Redesigning an antibody against an archaeal bis(5'-nucleosyl)-tetraphosphatase

The target is bis(5'-nucleosyl)-tetraphosphatase [asymmetrical], or possibly one domain of it: MVYGSEKILRCEKSCGAIVYRIEKEEIHILLVQMNRGHWSFPKGNIKRSETEDQTALRELKEETNLEIEIFDGFKQPVSFLSETNTLKDVIYILAKPKSLIIHRQETEIRSIHWFKFEEALDILTYDKDNEILKKALLRINDIQRIL

The starting antibody Fv, with VH and VL each numbered sequentially: VH: DVQLQESGPSLVKPSQTLSLTCSVTGDSNGHFPPSWIRKFPGNRLEYMGYVPDEENTNYNPSLKSRISITRDTSKNQYYLDLNSVTTEDTATYYCANRRLSYWGQGTLVTVSA VL: DIVLTQSPATLSVTPGNSVSLSCRASQSVGRWLHWYQQKSHESPRLLIKAASILVSGIPSRFSGSGSGTDFTLSINSVETEDFGMYFCQQYESNPYTFGGGTKLEIK

This is the structural model for those sequences.
């Protein structure tokens, strides 16, 4: 398989979640800091028998101990090629927390924090994650207008 | 408070590599790489790039064949290299945080023979 | 690239009067637009983020409005310290781009 002009040695698929909550009429977004230092949404590799939603639920529980409720109608793909010529596909869903008790997975996660929406845009390390978060805002606003 | 300071030569000859350093102080985490911007004579601003890590290069396409942004995290320093410069590369060069809310004071680089 | 067109290029104003500066984008940038001030011999200073959010420490006489392709920076009762260049900048898509600027000068 070829991606652009590069040969693909491996393919990986991950699923994660943009988790938001409303506090005092402000949107807050859950971000994780990986041990390497970068900030992103929680995500992890899909298992062979899992749906994308099942993967997101499991990874959120594993990385943050957070249980989430998924909103249908939002799935945002991102693809990129790593330095080891691995094609990485990530699907992000939109969710809200069912509980607020967080425990980080110390082997992978340095920090977990709720950021106000504008602060989350500042904190996210990668531009691709900013683009996805901007799309999520549109969906969040639609959801909140109905509720 | 985070402070940003550009340094490097003020004069570069055509066809050489322009090399600048952005020194970051007051950042206890030391891991927020700056963006680079330049301002040409006549007040035109150009976003040059942002490279948070080697797998995530975000260079302005107009520069991508000539630009390299690297770092030495042990010194909290970030480096801009622009290859094969011409007189059209004469500008004031700035480093700034990712959101461009804090800018260094800028350094004028003149490209002439 | 998304082109940002600022108008007017120069705006002469008597201190105390109010002004509006325009920034128009060649395609929609949503609300992902910043406004900067750059005084002589200084670095750019962020005034307004996300089209309308006043940055902490910026005087309340500054305000921003608009979305999509048409944006306005307003200065209510201009003070002598406000003279200088004003730039808009989009961050909807890479490469991020700046407008050509509006020079605000004393009449």
């Amino acid at each position: 398989m070829v991606y652009g002009s590069e040969k693909i040695l491996r393919c990986e698929k991950s699923c994660g979640a943009i988790v938001y909550r409303i506090e005092k009429e402000e949107i807050h977004i859950l971000l994780v800091q990986m041990n390497r230092g970068h900030w992103s949404f929680p995500k992890g590799n899909i298992k062979r028998s899992e749906t994308e939603d099942q993967t997101a639920l499991r990874e959120l529980k594993e990385e943050t101990n957070l249980e989430i409720e998924i909103f249908d109608g939002f799935k945002q793909p991102v693809s990129f090629l790593s330095e080891t010529n691995t094609l990485k596909d990530v699907i992000y869903i939109l969710a809200k927390p069912k509980s607020l008790i967080i425990h980080r997975q110390e082997t992978e996660i340095r920090s977990i924090h709720w950021f106000k929406f504008e602060e989350a845009l500042d904190i996210l390390t990668y531009d691709k994650d900013n683009e996805i978060l901007k799309k999520a805002l549109l969906r969040i606003n639609d959801i909140q207008r109905i509720l | 408070d985070v402070q940003l300071q550009e340094s490097g030569p003020s004069l570069v000859k055509p066809s050489q590599t322009l090399s600048l350093t952005c020194s970051v102080t007051g950042d206890s985490n030391g891991h927020f790489p700056p963006s680079w911007i330049r301002k040409f004579p006549g007040n035109r601003l150009e976003y040059m790039g942002y490279v948070p890590d080697e797998e995530n290069t975000n260079y302005n396409p107009s520069l991508k064949s000539r630009i390299s942004i690297t770092r030495d995290t042990s010194k909290n320093q970030y480096y801009l290299d622009l290859n094969s410069v011409t007189t059209e590369d004469t500008a004031t060069y700035y480093c700034a945080n990712r959101r461009l809310s804090y800018w260094g004071q800028g350094t004028l680089v003149t490209v002439s023979a | 690239d998304i082109v940002l067109t600022q108008s007017p290029a120069t705006l002469s104003v008597t201190p105390g009067n109010s002004v509006s500066l325009s920034c128009r984008a060649s395609q929609s940038v949503g609300r992902w637009l910043h406004w900067y001030q750059q005084k002589s011999h200084e670095s750019p200073r962020l005034l307004i983020k996300a089209a309308s959010i006043l940055v902490s420490g910026i005087p309340s006489r500054f305000s921003g409005s608009g979305s999509g392709t048409d944006f306005t920076l307003s200065i209510n009762s201009v003070e002598t310290e406000d003279f200088g260049m004003y730039f808009c900048q989009q961050y909807e898509s890479n490469p991020y781009t700046f407008g050509g600027g509006t020079k605000l000068e004393i009449k």

All structures and binding changes here are computed predictions, unconfirmed by measurement.

Gain, loss or no change from VH tyrosine 50 to lysine with VH glutamate 55 to proline? Result: a large predicted loss. In the starting design, VH Tyr50 hydrogen-bonds to the backbone of target Thr125, and VH Glu55 to that of target Glu83. The variant has no reliable pose. Proline cannot donate a hydrogen bond and lysine lacks tyrosine's rigid ring, so either could be responsible.

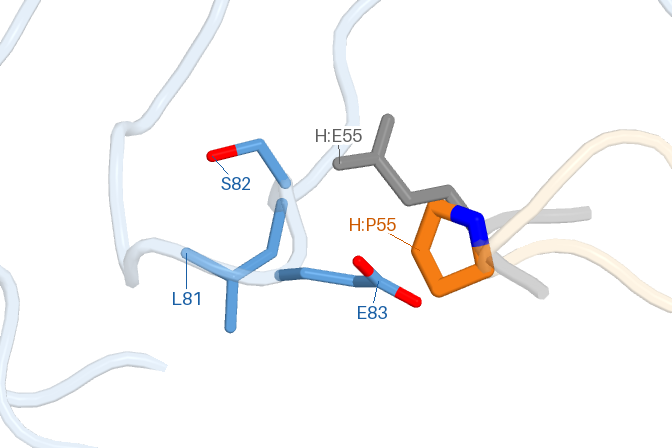
VH glutamate 55 to proline near target Leu81, Ser82 and Glu83, with the old side chain gray, the new one orange and the target blue. Here and below, any dashes link polar atoms that lie close in one sampled model; the description keeps to bonds found in a majority of the models.

Is VH arginine 98 to glycine, with VL arginine 31 to phenylalanine, expected to enhance or reduce affinity? Result: expected to reduce it greatly. VH Arg98 forms a salt bridge with target Asp127 and hydrogen-bonds to Asn130 and the Leu124 backbone. VL Arg31 pairs with target Glu118. Neither replacement offers these acids a positive charge, which may explain why no convincing complex emerges.

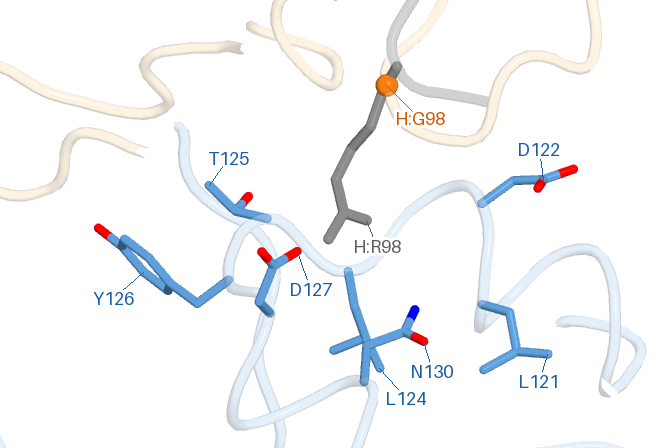
VH arginine 98 to glycine near target Leu124, Asp127 and Asn130.

Do VH histidine 31 to tyrosine and VH arginine 98 to lysine hurt binding? Result: no, they are predicted to help. VH His31 had no steady contact, whereas the tyrosine rests against target Gly37, His38 and Thr125. VH Lys98 keeps arginine's salt bridge and hydrogen bonds. Added surface with preserved charge is a plausible reason, though neither substitution is isolated. This becomes the running best.

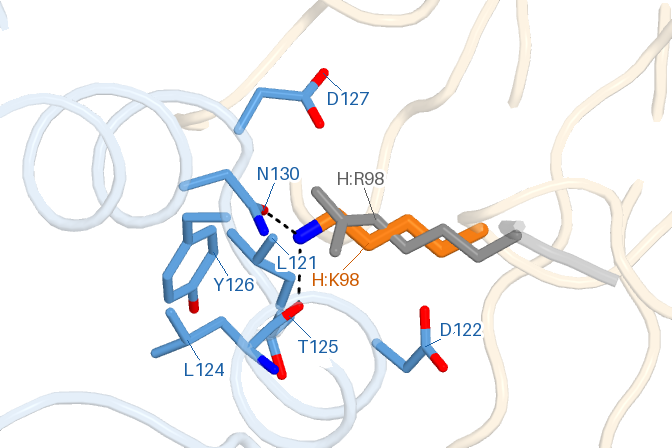
VH arginine 98 to lysine near target Leu124, Thr125, Asp127 and Asn130.

Is binding lost with VL tryptophan 32 to phenylalanine and VL glutamate 92 to glutamine? Result: no, it is predicted to be preserved. The smaller ring still covers target Phe117, Leu121, Lys134 and Leu137. VL 92 still hydrogen-bonds to target Lys134 through its backbone, which needs no particular side chain. Neither substitution is kept.

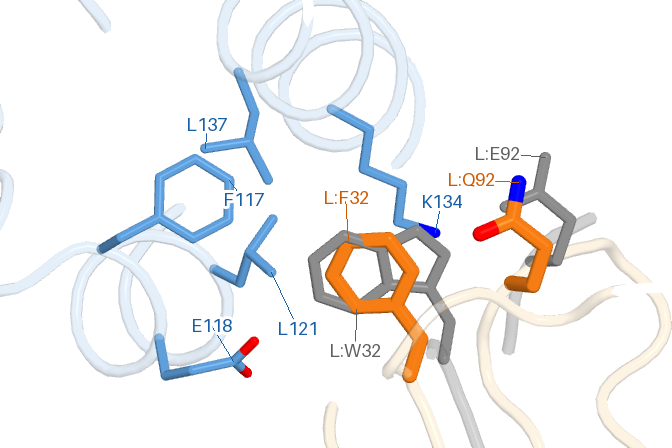
VL tryptophan 32 to phenylalanine and glutamate 92 to glutamine near target Phe117, Leu121, Lys134 and Leu137.

Would VH asparagine 29 to tyrosine, with VH tyrosine 31 to asparagine, hurt the binder's grip? Result: no, modelled binding holds steady. VH Asn29 only grazed the target, while Tyr29 reaches target Trp39, Phe115 and Ile123. But VH Asn31 keeps only target Gly37, giving up His38 and Thr125. A ring gained may offset a ring lost, and the running best stands.

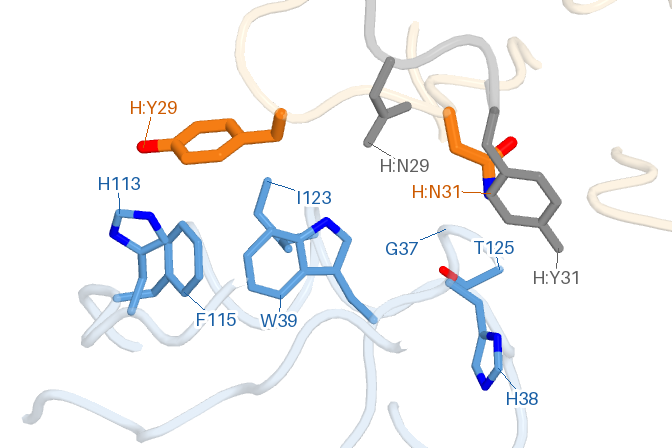
VH asparagine 29 to tyrosine and tyrosine 31 to asparagine near target Gly37, Trp39, Phe115 and Ile123.

Gain, loss or no change from VH tyrosine 50 to threonine with VH arginine 99 to glutamate? Result: a large predicted loss. Threonine is probably too short for tyrosine's bond to target Thr125. VH Arg99 bonded to the target's Leu121 backbone and lay against Asp122, which could repel a glutamate. Without a dependable pose, both explanations remain guesses.

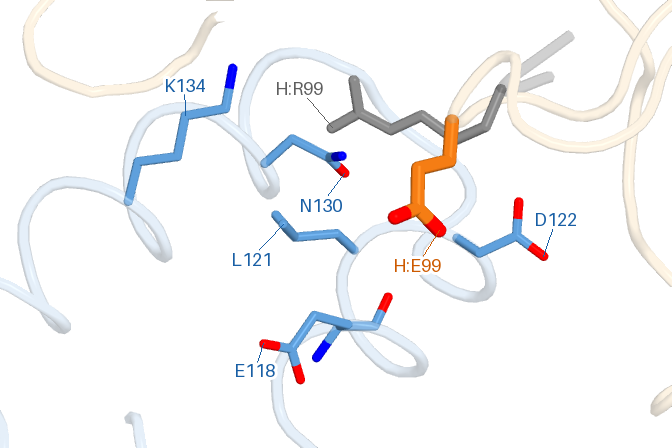
VH arginine 99 to glutamate near target Leu121, Asp122 and Lys134.

Are VL glutamate 92 to aspartate and VL asparagine 94 to leucine expected to enhance or reduce affinity? Result: expected to do neither. The VL 92 backbone again holds target Lys134. VL Leu94 leans on target Asp127, which asparagine merely brushed, but VH Lys98 loses its salt bridge there. That bridge alone is apparently dispensable. The running best is unchanged.

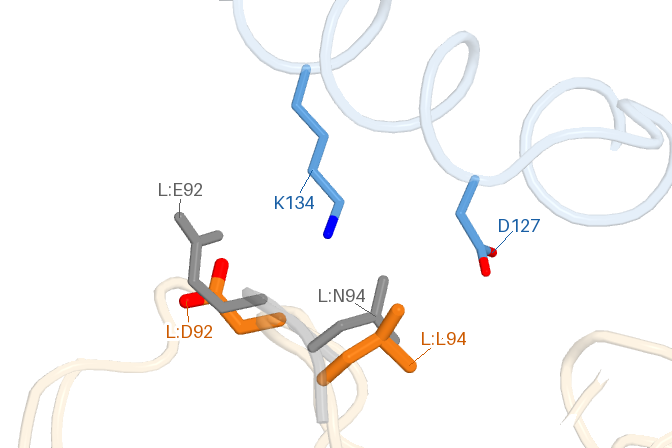
VL glutamate 92 to aspartate and asparagine 94 to leucine near target Asp127 and Lys134.

Do VH tyrosine 31 to asparagine, proline 52 to lysine and arginine 99 to phenylalanine hurt binding? Result: yes, predicted binding falls sharply. The antibody adopts a different pose. VH 31 and 52 both leave target Thr125 for Ile123, and VH Phe99 touches target Leu121 and Asn130 without arginine's hydrogen bond. Lysine may be too long for proline's place against target Tyr126, but the causes cannot be separated.

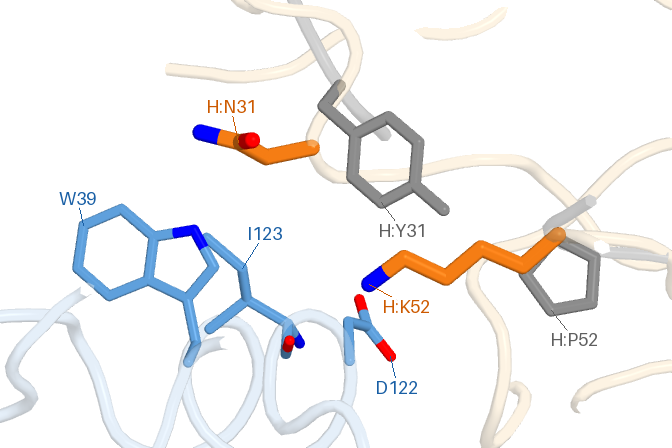
VH tyrosine 31 to asparagine and proline 52 to lysine near target Trp39, Asp122 and Ile123, with the old binder laid onto the new pose.

Is binding lost with VH aspartate 53 to leucine and VL arginine 31 to histidine? Result: yes, predicted binding declines steeply. No trustworthy pose is found. Leucine's side chain cannot reproduce VH Asp53's hydrogen bond to target Tyr126, and histidine, shorter and mostly neutral, is probably a poor partner for target Glu118.

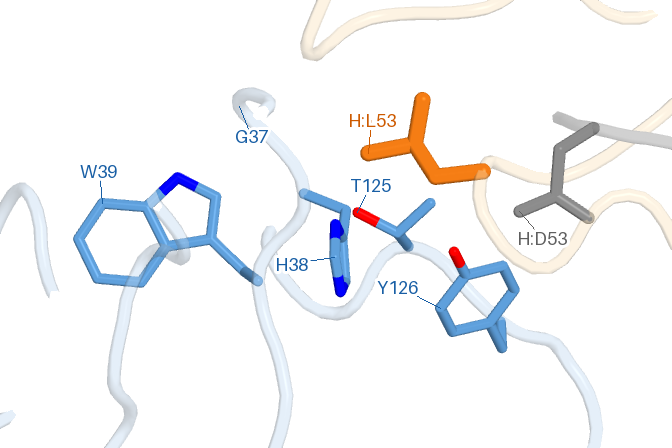
VH aspartate 53 to leucine near target His38, Thr125 and Tyr126, with the variant laid onto the earlier pose.

Would VL arginine 31 to lysine, with VL glutamate 92 to aspartate, hurt the grip? Result: no, binding is expected to hold steady. VL Lys31 keeps the salt bridge with target Glu118, suggesting that either long, positive side chain will do. VL Asp92 retains the backbone bond to target Lys134. Neither is carried forward.

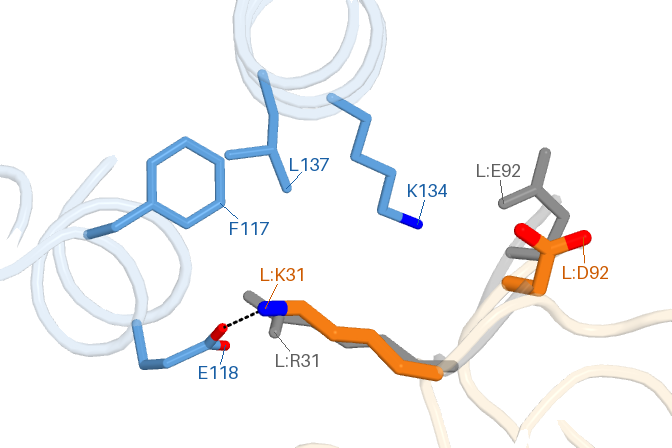
VL arginine 31 to lysine and glutamate 92 to aspartate near target Glu118 and Lys134.

Gain, loss or no change from VH asparagine 29 to phenylalanine, proline 52 to alanine and arginine 99 to threonine? Result: a predicted gain. VH Phe29 settles against target Trp39, His113, Phe115 and Ile123, a largely aromatic patch suited to a ring, and this time VH Tyr31 stays. VH Ala52 still touches target Tyr126. VH Thr99 hydrogen-bonds to target Asp122 and removes a positive charge near Lys134. The three share the credit and enter the running best.

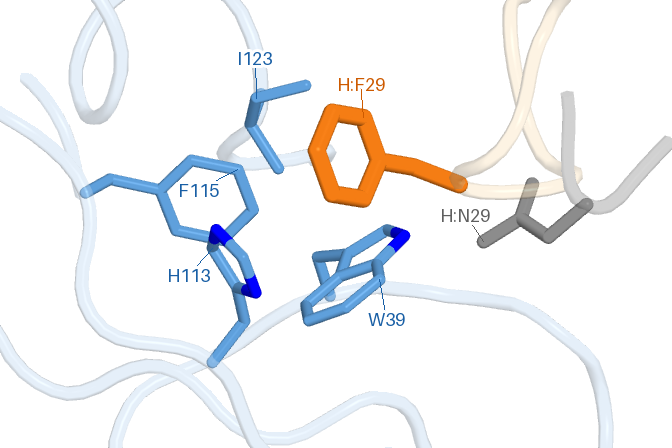
VH asparagine 29 to phenylalanine near target Trp39, His113, Phe115 and Ile123, with the old binder laid onto the new pose.

Are VH aspartate 53 to glutamine, VH asparagine 97 to leucine and VL asparagine 94 to aspartate expected to enhance or reduce affinity? Result: expected to reduce it greatly. The original residues hydrogen-bond to target Tyr126, Asp122 and Asp127, respectively. Glutamine changes the reach, leucine removes the polar group, and aspartate would set acid against acid. Any could contribute, and the variant cannot be placed with confidence.

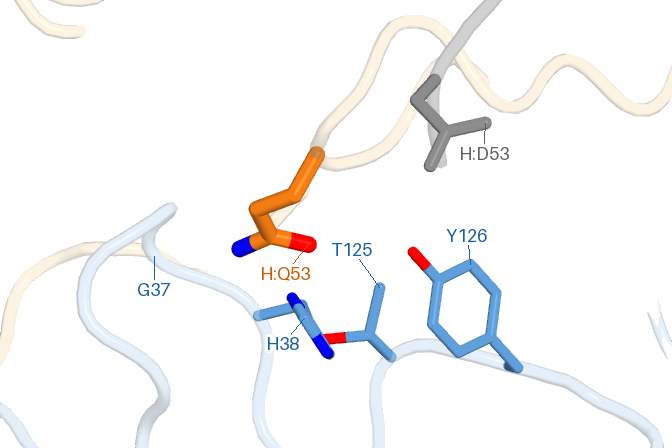
VH aspartate 53 to glutamine near target His38, Thr125 and Tyr126, with the variant laid onto the earlier pose.

Do VH threonine 99 to alanine, VL tryptophan 32 to phenylalanine and VL lysine 49 to tyrosine hurt binding? Result: yes, severely, in the prediction. VH 99 and Ser101 lose their hydrogen bonds to target Asp122. VL Tyr49, in the framework, still touches target Glu118 and adds Phe117, while VL Phe32 slips off Phe117, Leu121 and Leu137. Since Phe32 was tolerated earlier, its companions are the likelier cause.

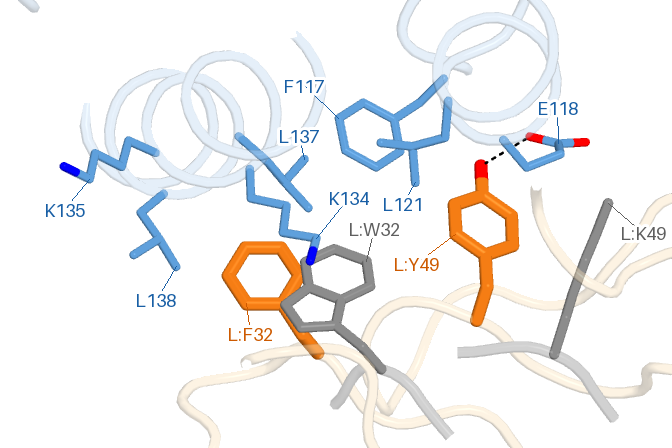
VL tryptophan 32 to phenylalanine and lysine 49 to tyrosine near target Phe117, Glu118, Lys134 and Leu138.

Is binding lost with VH asparagine 97 to arginine and VL tryptophan 32 to phenylalanine? Result: no, a gain is predicted. VH Arg97 lies against target Asp122 in place of asparagine's hydrogen bond, and its charge may suit that acid, although no salt bridge appears. VL Phe32 keeps tryptophan's contacts, and VH Lys98 gains a bond to the target's Tyr126 backbone. Both substitutions join the running best, with neither isolated as the cause.

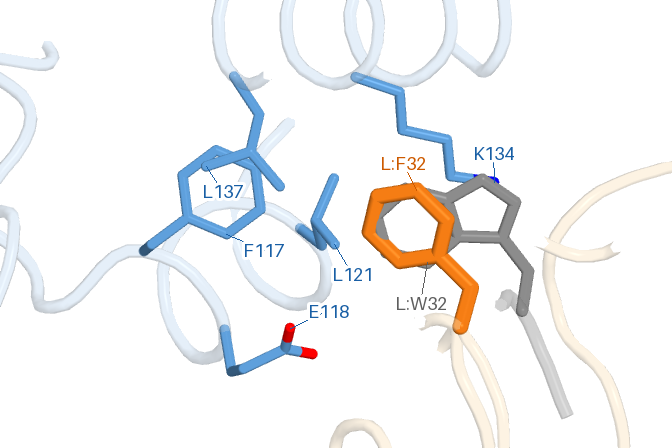
VL tryptophan 32 to phenylalanine near target Phe117, Leu121, Lys134 and Leu137.

Would VH lysine 98 to serine, with VL arginine 31 to phenylalanine, hurt the grip? Result: yes, modelled binding weakens drastically. No credible pose remains. Serine is probably too short for lysine's bonds to target Leu124, Tyr126, Asp127 and Asn130, and phenylalanine cannot form a salt bridge with Glu118. Again, both positive charges go together, so their shares are unknown.

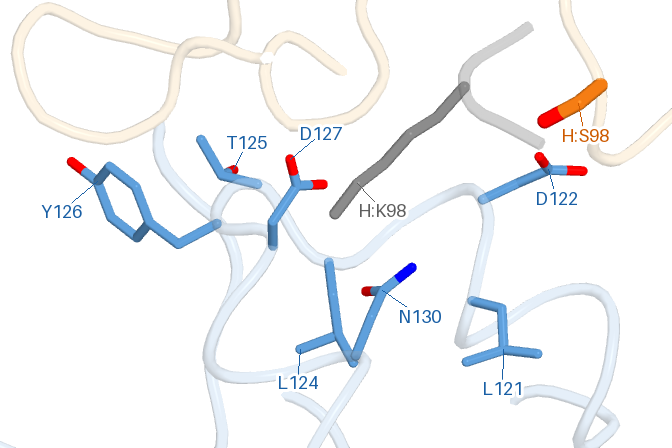
VH lysine 98 to serine near target Leu124, Tyr126, Asp127 and Asn130, with the variant laid onto the earlier pose.

Gain, loss or no change from VH asparagine 58 to phenylalanine with VL phenylalanine 32 to methionine? Result: a predicted loss. VH Asn58 grazed target Asp127, and the ring finds no stable partner. VL Met32 keeps target Phe117 and Lys134 but loses Leu121 and Leu137, perhaps because a flexible chain covers them less well than a ring. VH Tyr50's hydrogen bond also moves from target Thr125 to Asp127. The variant is not kept.

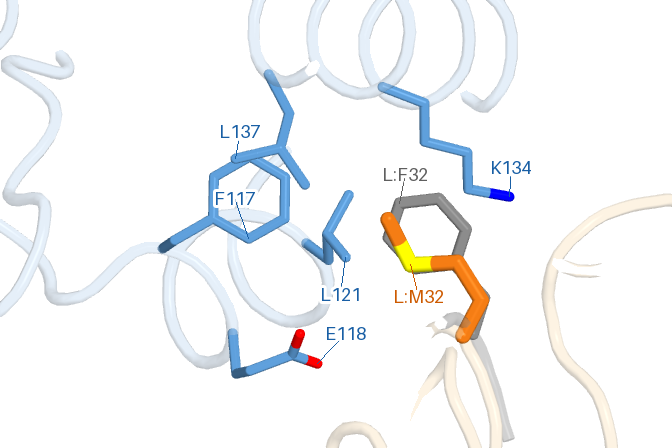
VL phenylalanine 32 to methionine near target Phe117, Leu121, Lys134 and Leu137.

The best design overall carries VH Phe29, Tyr31, Ala52, Arg97, Lys98 and Thr99 with VL Phe32, and is predicted to bind far better than the start: VH: DVQLQESGPSLVKPSQTLSLTCSVTGDSFGYFPPSWIRKFPGNRLEYMGYVADEENTNYNPSLKSRISITRDTSKNQYYLDLNSVTTEDTATYYCARKTLSYWGQGTLVTVSA VL: DIVLTQSPATLSVTPGNSVSLSCRASQSVGRFLHWYQQKSHESPRLLIKAASILVSGIPSRFSGSGSGTDFTLSINSVETEDFGMYFCQQYESNPYTFGGGTKLEIK

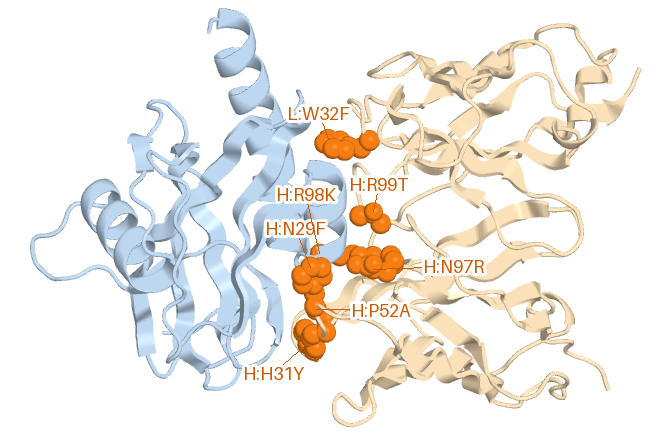
The final complex, with the target pale blue, the binder pale orange and side chains that differ from the start as orange spheres.

The predictions favor aromatic rings at VH 29 against target Trp39, His113 and Phe115, at VH 31 against Gly37, His38 and Thr125, and at VL 32 against Phe117, Leu121 and Leu137. They favor lysine or arginine at VH 98 by the target's Leu124 to Asn130 stretch, and at VL 31 opposite Glu118. Target Thr125 and Tyr126 seem to suit VH Tyr50, Asp53 and a compact residue at VH 52, while target Asp122 suits VH Arg97 and Thr99. VL 92, which uses its backbone, tolerates conservative changes.

Because substitutions always came in groups, each preference is an inference. With that caveat, the predictions argue against removing the charges at VH 98 and VL 31, replacing VH Tyr50 or Asp53, giving up the ring at VL 32, or placing acids against target Asp122 and Asp127.